The starting design is a nanobody that sits against the strands and neighboring loops of its target, the toxin component of a bacterial toxin-antitoxin system. All structures and binding changes here are computed, and none is confirmed by measurement.

Target: MEFVFDPLKSDSSLAKHGIDFLAAQQLWNDSELLELPARTTGEPRSLVIGRIGLKHWSAVITYRDQSIRLISVRRSRPEEVELYEQF

Starting nanobody: QVQLVESGGGLVQAGGTLKLSCAASGSISSMTRMAWYRQAPGKQRELVASIYRGGVTLYADSVKGRFTISKDNAENTLYLRMNSLKPEDTAVYYCKAIYNSWVEREIYWGQGTQVTVSS

Numbering runs sequentially along each chain, not by an antibody scheme. In the binder's first binding loop, CDR1, Thr32 rests on target Glu35, and Arg33 hydrogen-bonds to the backbone of target Ser31 and Leu33. In CDR2, Tyr52, Arg53, Val56 and Leu58 cover a patch around target Met1, Trp28, Tyr63 and Ile68. In CDR3, Trp102 lies against target Leu36, Pro37, Leu47 and Leu83, while Asn100 and Arg105 bond to the target backbone. Mutations always refer to the binder.

## Variant 1: positions 53 and 101

In p.Arg53Asn/p.Ser101Phe, the original arginine rests on target Tyr63, and the serine grazes target Leu36 and Phe87. Computationally, the variant binds far less favorably than the starting design. No reliable pose emerges, so contacts cannot explain the loss.

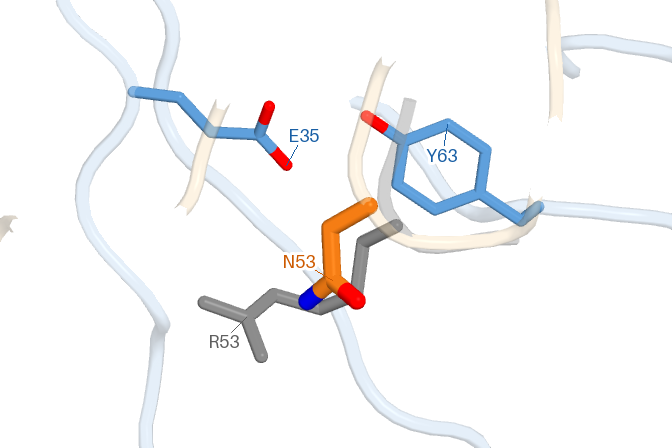
Mutation p.Arg53Asn near target Glu35 and Tyr63, with the old side chain gray, the new one orange and target residues blue. The close-ups each come from a single predicted structure, whose polar contacts are dashed; only those that persist from model to model count as bonds in the text.

## Variant 2: positions 100 and 101

The pair p.Asn100Ala/p.Ser101Glu replaces the same serine and an asparagine that touches target Leu34 and bonds to the Glu35 backbone. The predicted verdict is destabilizing for binding. Ala100 keeps the Leu34 contact but loses the bond, and binder Trp102 stops packing against target Pro37 and Leu83. These losses probably outweigh the contacts gained elsewhere.

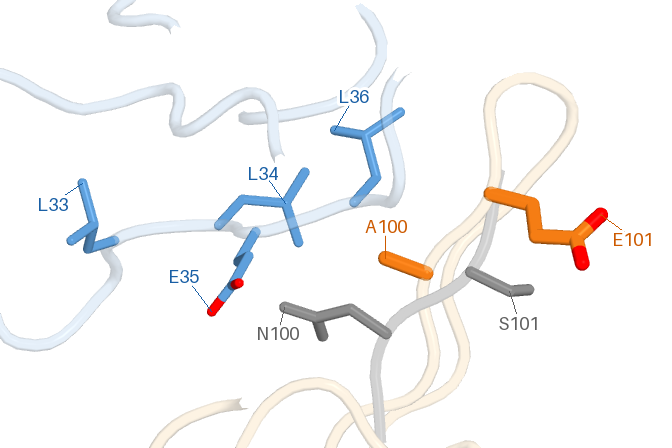
Mutations p.Asn100Ala/p.Ser101Glu with target Leu34, Glu35 and Leu36.

## Variant 3: positions 53 and 100

Next, p.Arg53Lys/p.Asn100Ile changes the residues facing target Tyr63 and target Leu34 and Glu35. Against the running best, it likely loses on binding by a wide margin. Its placement is uncertain, though isoleucine, like alanine, has no polar side chain to offer the target backbone.

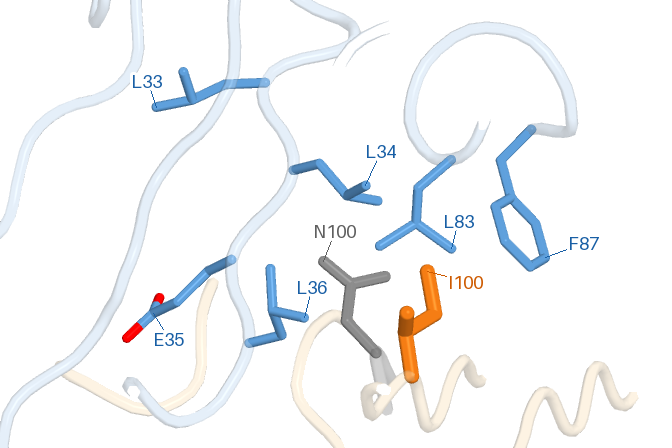
Mutation p.Asn100Ile with target Leu34, Glu35, Leu36 and Phe87.

## Variant 4: positions 32 and 33

In CDR1, p.Thr32Ile/p.Arg33Tyr replaces the threonine on target Glu35 and the arginine bonded to target Ser31 and Leu33. Per the model, binding moves sharply downward. No dependable complex is found; plausibly, tyrosine cannot reproduce the hydrogen bonds of arginine's branched guanidinium group.

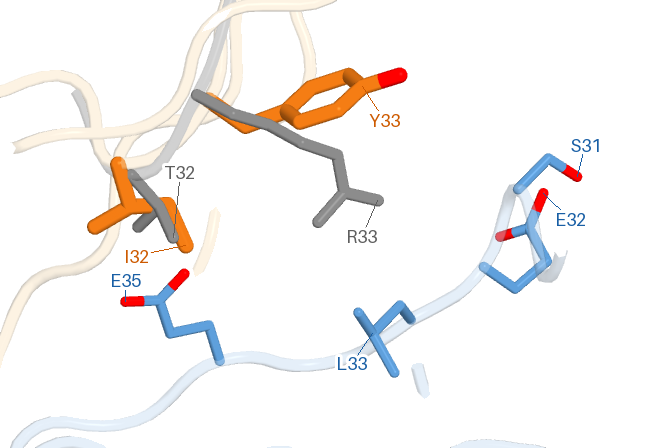
Mutations p.Thr32Ile/p.Arg33Tyr laid onto the earlier pose, with target Ser31, Leu33 and Glu35.

## Variant 5: positions 52 and 58

Before p.Tyr52Phe/p.Leu58Asn, the tyrosine touches target Met1, Trp28 and Tyr63, and the leucine touches Met1. The pair weakens predicted binding. Asn58 bonds to the target Trp28 backbone, but Phe52 now lies on target Trp28 and Leu33, and binder Val56 trades target Tyr63, Gln66 and Ser67 for Phe3 and Trp28. CDR2 appears to slide into a poorer fit.

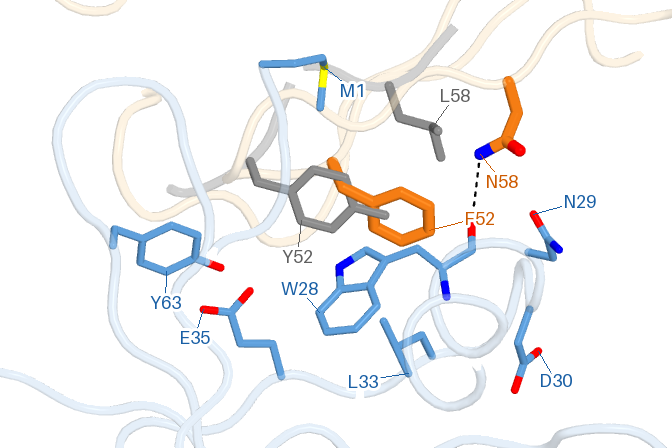
Mutations p.Tyr52Phe/p.Leu58Asn with target Met1, Trp28, Leu33 and Tyr63.

## Variant 6: positions 101 and 104

Both residues replaced in p.Ser101Pro/p.Glu104Asp lightly brush target Phe87. Here is what the pair does to this binder: it greatly lowers predicted affinity. The pose is unresolved, but proline restricts the backbone and may distort the loop beside binder Trp102.

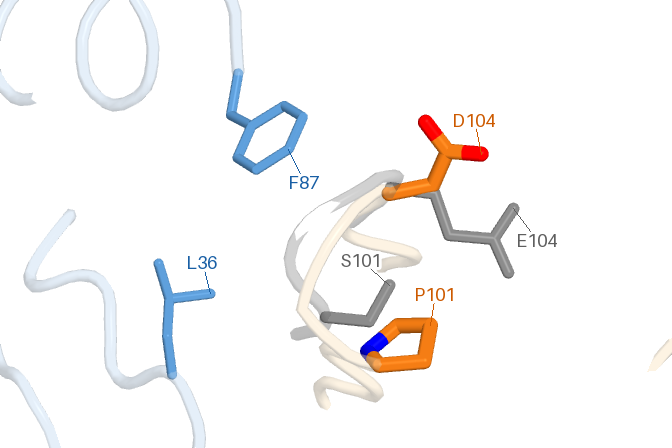
Mutations p.Ser101Pro/p.Glu104Asp laid onto the earlier pose, with target Leu36 and Phe87.

## Variant 7: positions 53 and 106

With p.Arg53Gly/p.Glu106Lys, the side chain on target Tyr63 is removed, and a residue without lasting target contact reverses its charge. Computationally, this binder compares favorably with the running best and replaces it. Gly53 only skims Tyr63, Lys106 stays off the target, and binder Arg105 loses its bond to the target Glu32 backbone. Contacts do not explain the gain; glycine's backbone freedom or lysine's distant attraction to an acidic target might.

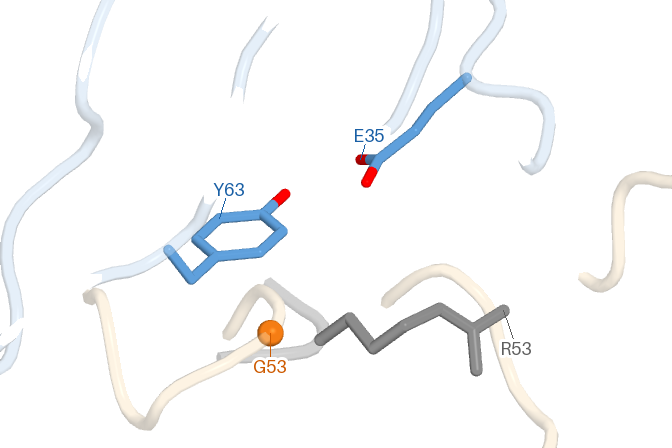
Mutation p.Arg53Gly with target Glu35 and Tyr63.

## Variant 8: positions 33 and 52

The pair p.Arg33Asp/p.Tyr52Asn replaces the arginine bonded to target Ser31 and Leu33 and the ring on target Met1, Trp28 and Tyr63. The computed verdict is strongly destabilizing for binding. No trustworthy pose remains, plausibly because a hydrogen-bond donor and an aromatic surface disappear together.

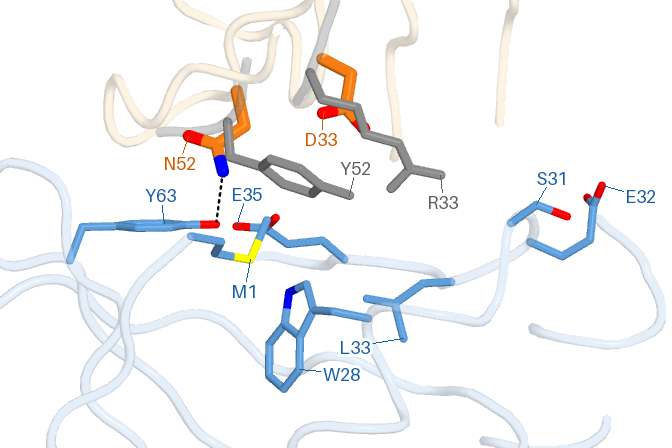
Mutations p.Arg33Asp/p.Tyr52Asn with target Trp28, Ser31, Leu33 and Tyr63.

## Variant 9: positions 53 and 103

In p.Gly53Ala/p.Val103Thr, the old residues graze target Tyr63 and Phe87, respectively. Against the running best, the pair likely loses on binding. Ala53 meets Tyr63 more fully and Thr103 stays marginal, but binder Arg33 loses its bond to target Ser31. The added methyl group may nudge neighboring CDR1.

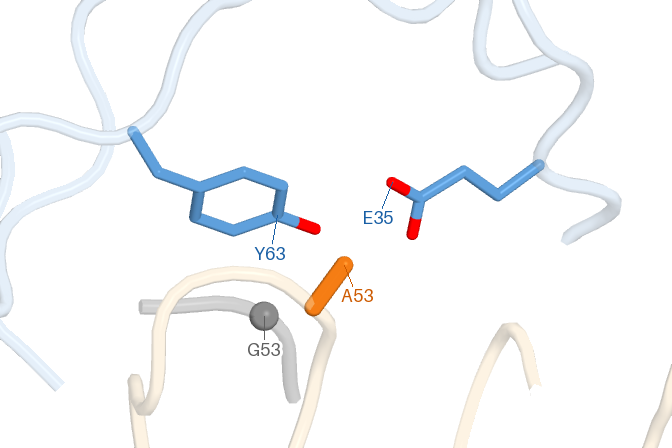
Mutation p.Gly53Ala with target Glu35 and Tyr63.

## Variant 10: positions 101 and 105

Here p.Ser101Gly/p.Arg105Gly removes the serine near target Leu36 and an arginine that forms a salt bridge with target Glu32 and leans on Phe87. Modelled binding moves steeply downward. The binder finds no clear placement; two glycines may loosen CDR3 as well as removing its contacts.

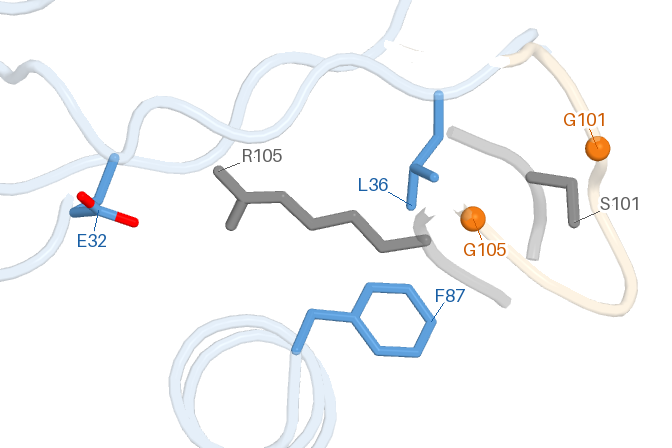
Mutations p.Ser101Gly/p.Arg105Gly laid onto the earlier pose, with target Glu32, Leu36 and Phe87.

## Variant 11: positions 53 and 101

The mutations p.Gly53Asn/p.Ser101Lys enlarge two small residues that skim target Tyr63, Leu36 and Phe87 between them. They greatly weaken predicted binding. Without a reliable pose the cause is unknown, although crowding at either site is possible.

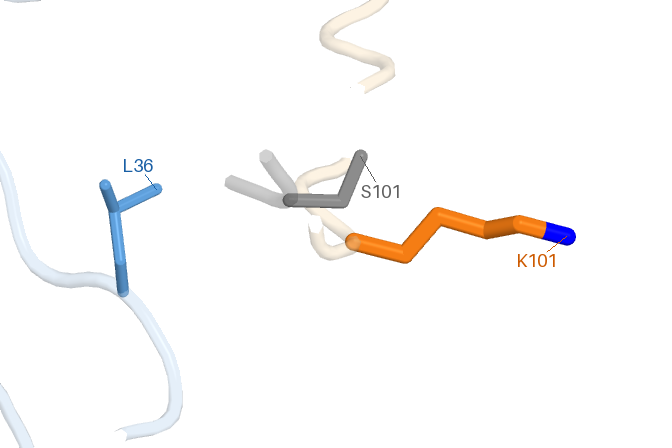
Mutation p.Ser101Lys with target Leu36.

## Variant 12: positions 104 and 105

In p.Glu104Met/p.Arg105Asn, the outgoing glutamate brushes target Phe87, while the arginine engages both Phe87 and Glu32. The effect on this binder is to keep predicted affinity about unchanged, and the running best stays. Met104 makes no lasting contact and the salt bridge is gone, but Asn105 and binder Ile107 both lie against Phe87, which may compensate.

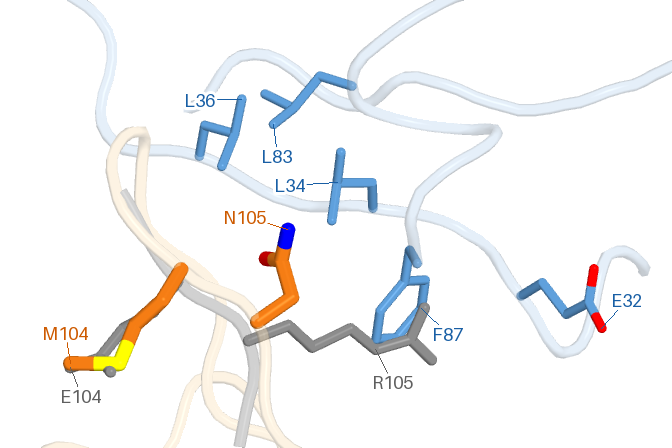
Mutations p.Glu104Met/p.Arg105Asn with target Glu32, Leu34 and Phe87.

## Variant 13: positions 32 and 104

With p.Thr32His/p.Glu104Trp, rings replace the threonine on target Glu35 and the glutamate near target Phe87. Computationally, the variant binds much less favorably than the running best. His32 still touches Glu35, and Trp104 finds no steady partner. Binder Arg105 gains contacts, but binder Arg33 loses its bond to target Leu33, suggesting that CDR1 is disturbed.

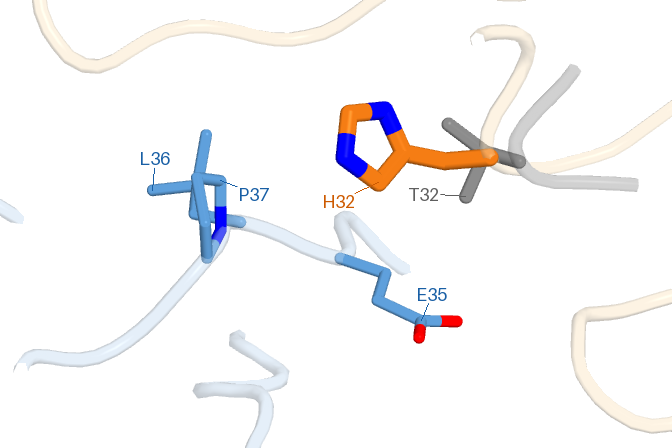
Mutation p.Thr32His with target Glu35, Leu36 and Pro37.

## Variant 14: positions 52 and 58

The pair p.Tyr52Phe/p.Leu58Lys changes the ring on target Met1, Trp28 and Tyr63, and a leucine that now only grazes Met1 and Trp28. The predicted verdict is stabilizing for binding, and both mutations are carried forward.

Phe52 keeps the ring's contacts, so the hydroxyl seems dispensable. Lys58 lies along target Met1 and hydrogen-bonds to Asn29 and the Trp28 backbone, while binder Arg105 regains its bond to the target Glu32 backbone. Lysine probably suits this site because its long hydrocarbon stem can pack while its amine reaches polar partners. The shorter asparagine of variant 5 offers only the Trp28 bond.

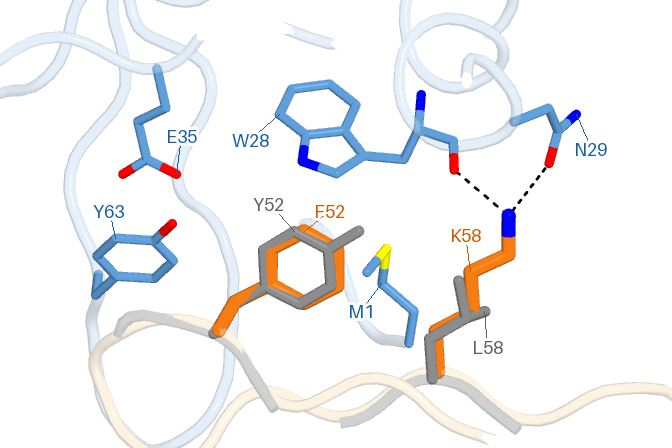
Mutations p.Tyr52Phe/p.Leu58Lys with target Met1, Trp28, Asn29 and Tyr63.

## Variant 15: positions 56 and 101

Each mutation in p.Val56Ile/p.Ser101Thr adds one carbon, to the valine nestled among target Met1, Tyr63, Gln66, Ser67 and Ile68, and to the serine near target Leu36. Against the running best, the pair likely loses heavily on binding. Ile56 keeps the valine's partners, but binder Phe52 leaves target Tyr63, and binder Trp102 loses its packing against target Pro37. Even a little extra bulk may displace these aromatic neighbors.

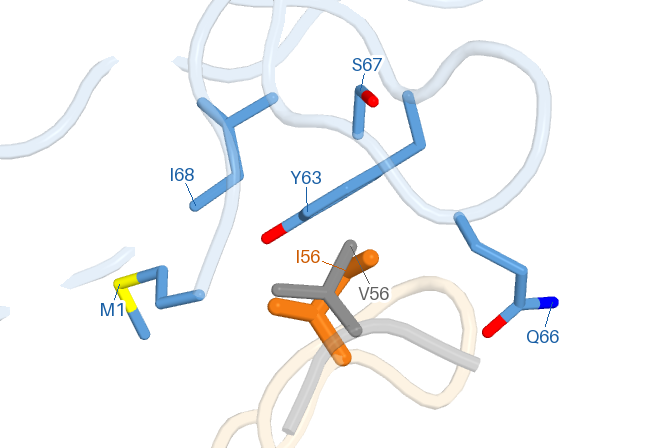
Mutation p.Val56Ile with target Met1, Tyr63 and Ile68.

## Variant 16: positions 53 and 56

Next, p.Gly53Ala/p.Val56Ala enlarges the glycine beside target Tyr63 and trims that same valine. Per the model, binding moves downward. Ala56 reaches only target Ile68, probably leaving the site underfilled. As in variant 9, Ala53 coincides with loss of the bond from binder Arg33 to target Ser31.

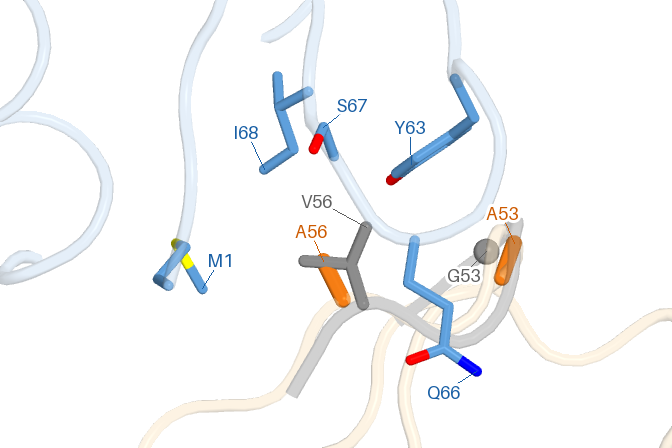
Mutations p.Gly53Ala/p.Val56Ala with target Met1, Tyr63 and Ile68.

## Variant 17: positions 104 and 105

In p.Glu104Met/p.Arg105Val, the outgoing residues both lie near target Phe87, and the arginine holds target Glu32 by side chain and backbone. The pair severely weakens predicted binding, leaving no credible pose. Since variant 12 tolerates Met104, suspicion falls on the branched, nonpolar valine, although the two variants have different parent designs.

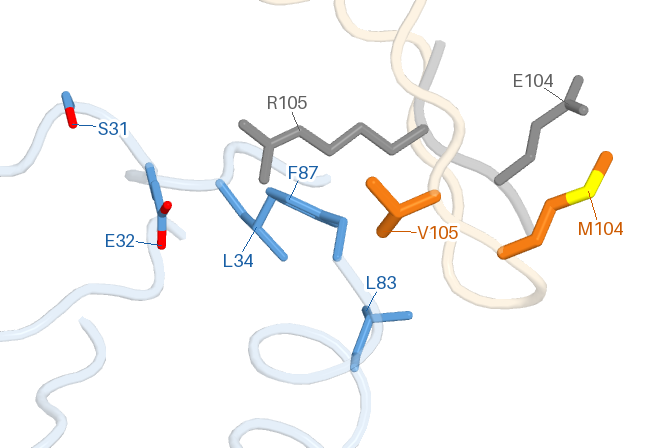
Mutations p.Glu104Met/p.Arg105Val with target Glu32, Leu34 and Phe87.

## Variant 18: positions 56 and 57

The pair p.Val56Asn/p.Thr57Val replaces the valine among target Met1, Tyr63 and Ile68, and a threonine that skims Met1. Its effect is to lower predicted affinity sharply. Asn56 bonds to the target Gln66 backbone but gives up Met1 and Ser67, while Val57 stays marginal. Binder Lys58 also loses its bond to target Trp28, and binder Thr32 leaves target Glu35. A new hydrogen bond seems a poor exchange for nonpolar packing here.

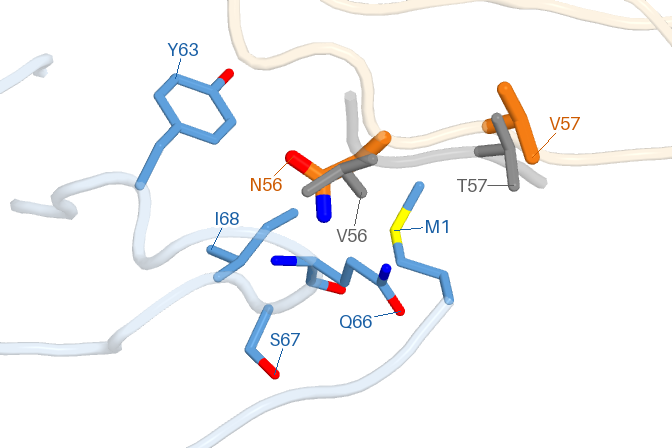
Mutations p.Val56Asn/p.Thr57Val with target Met1, Tyr63, Gln66 and Ile68.

## Variant 19: positions 55 and 100

In p.Gly55Asn/p.Asn100Asp, the old glycine has no lasting target contact, and the old asparagine touches target Leu34 and bonds to the Glu35 backbone. Computationally, the variant binds more favorably than the running best and takes its place. Asn55 stays off the target, Asp100 keeps both interactions, and binder Arg105 gains contact with Leu34. A carboxylate may accept the backbone hydrogen bond more strongly than an amide, but neither mutation is tested alone.

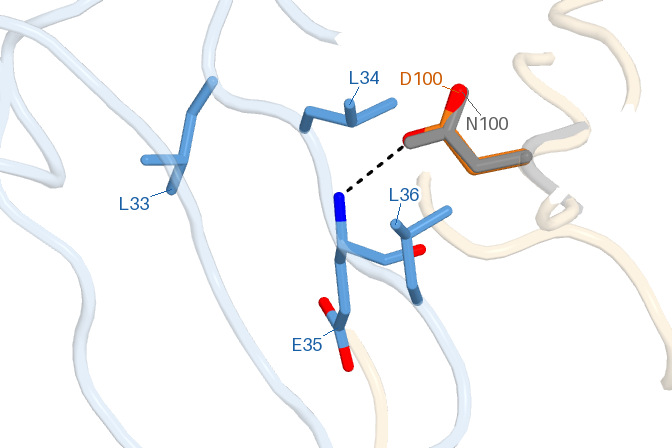
Mutation p.Asn100Asp with target Leu33, Leu34, Glu35 and Leu36.

## What the target asks of a binder

The overall best design carries p.Tyr52Phe/p.Arg53Gly/p.Gly55Asn/p.Leu58Lys/p.Asn100Asp/p.Glu106Lys. It is predicted to bind far better than the start, with a confidently modelled interface.

Final nanobody: QVQLVESGGGLVQAGGTLKLSCAASGSISSMTRMAWYRQAPGKQRELVASIFGGNVTKYADSVKGRFTISKDNAENTLYLRMNSLKPEDTAVYYCKAIYDSWVERKIYWGQGTQVTVSS

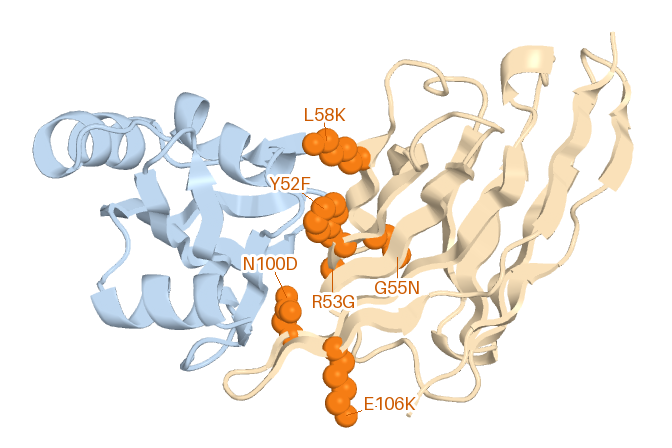
The whole final complex, with the target pale blue, the binder pale orange and side chains that differ from the start as orange spheres.

Because the mutations come in pairs, preferences at single positions remain inferences. The predictions favor hydrogen bonds along the target backbone from Ser31 to Glu35, supplied by binder Arg33, Asp100 and Arg105. Asparagine can serve at 100 or 105, whereas variants with nonpolar residues there fare worse.

On either side, the predictions favor closely fitted hydrophobic packing. Binder Trp102, never varied, covers the patch around target Leu36 and Pro37. An aromatic ring at binder position 52 and valine at 56 fit the patch around target Met1 and Tyr63, with binder Lys58 adding hydrogen bonds at its rim.

They also favor keeping binder Gly53 and Ser101, which hardly contact the target but sit beside residues that do. The changes to avoid, on this evidence, are replacing Arg33 or Ser101, adding bulk at 32, and making position 56 larger, smaller or polar.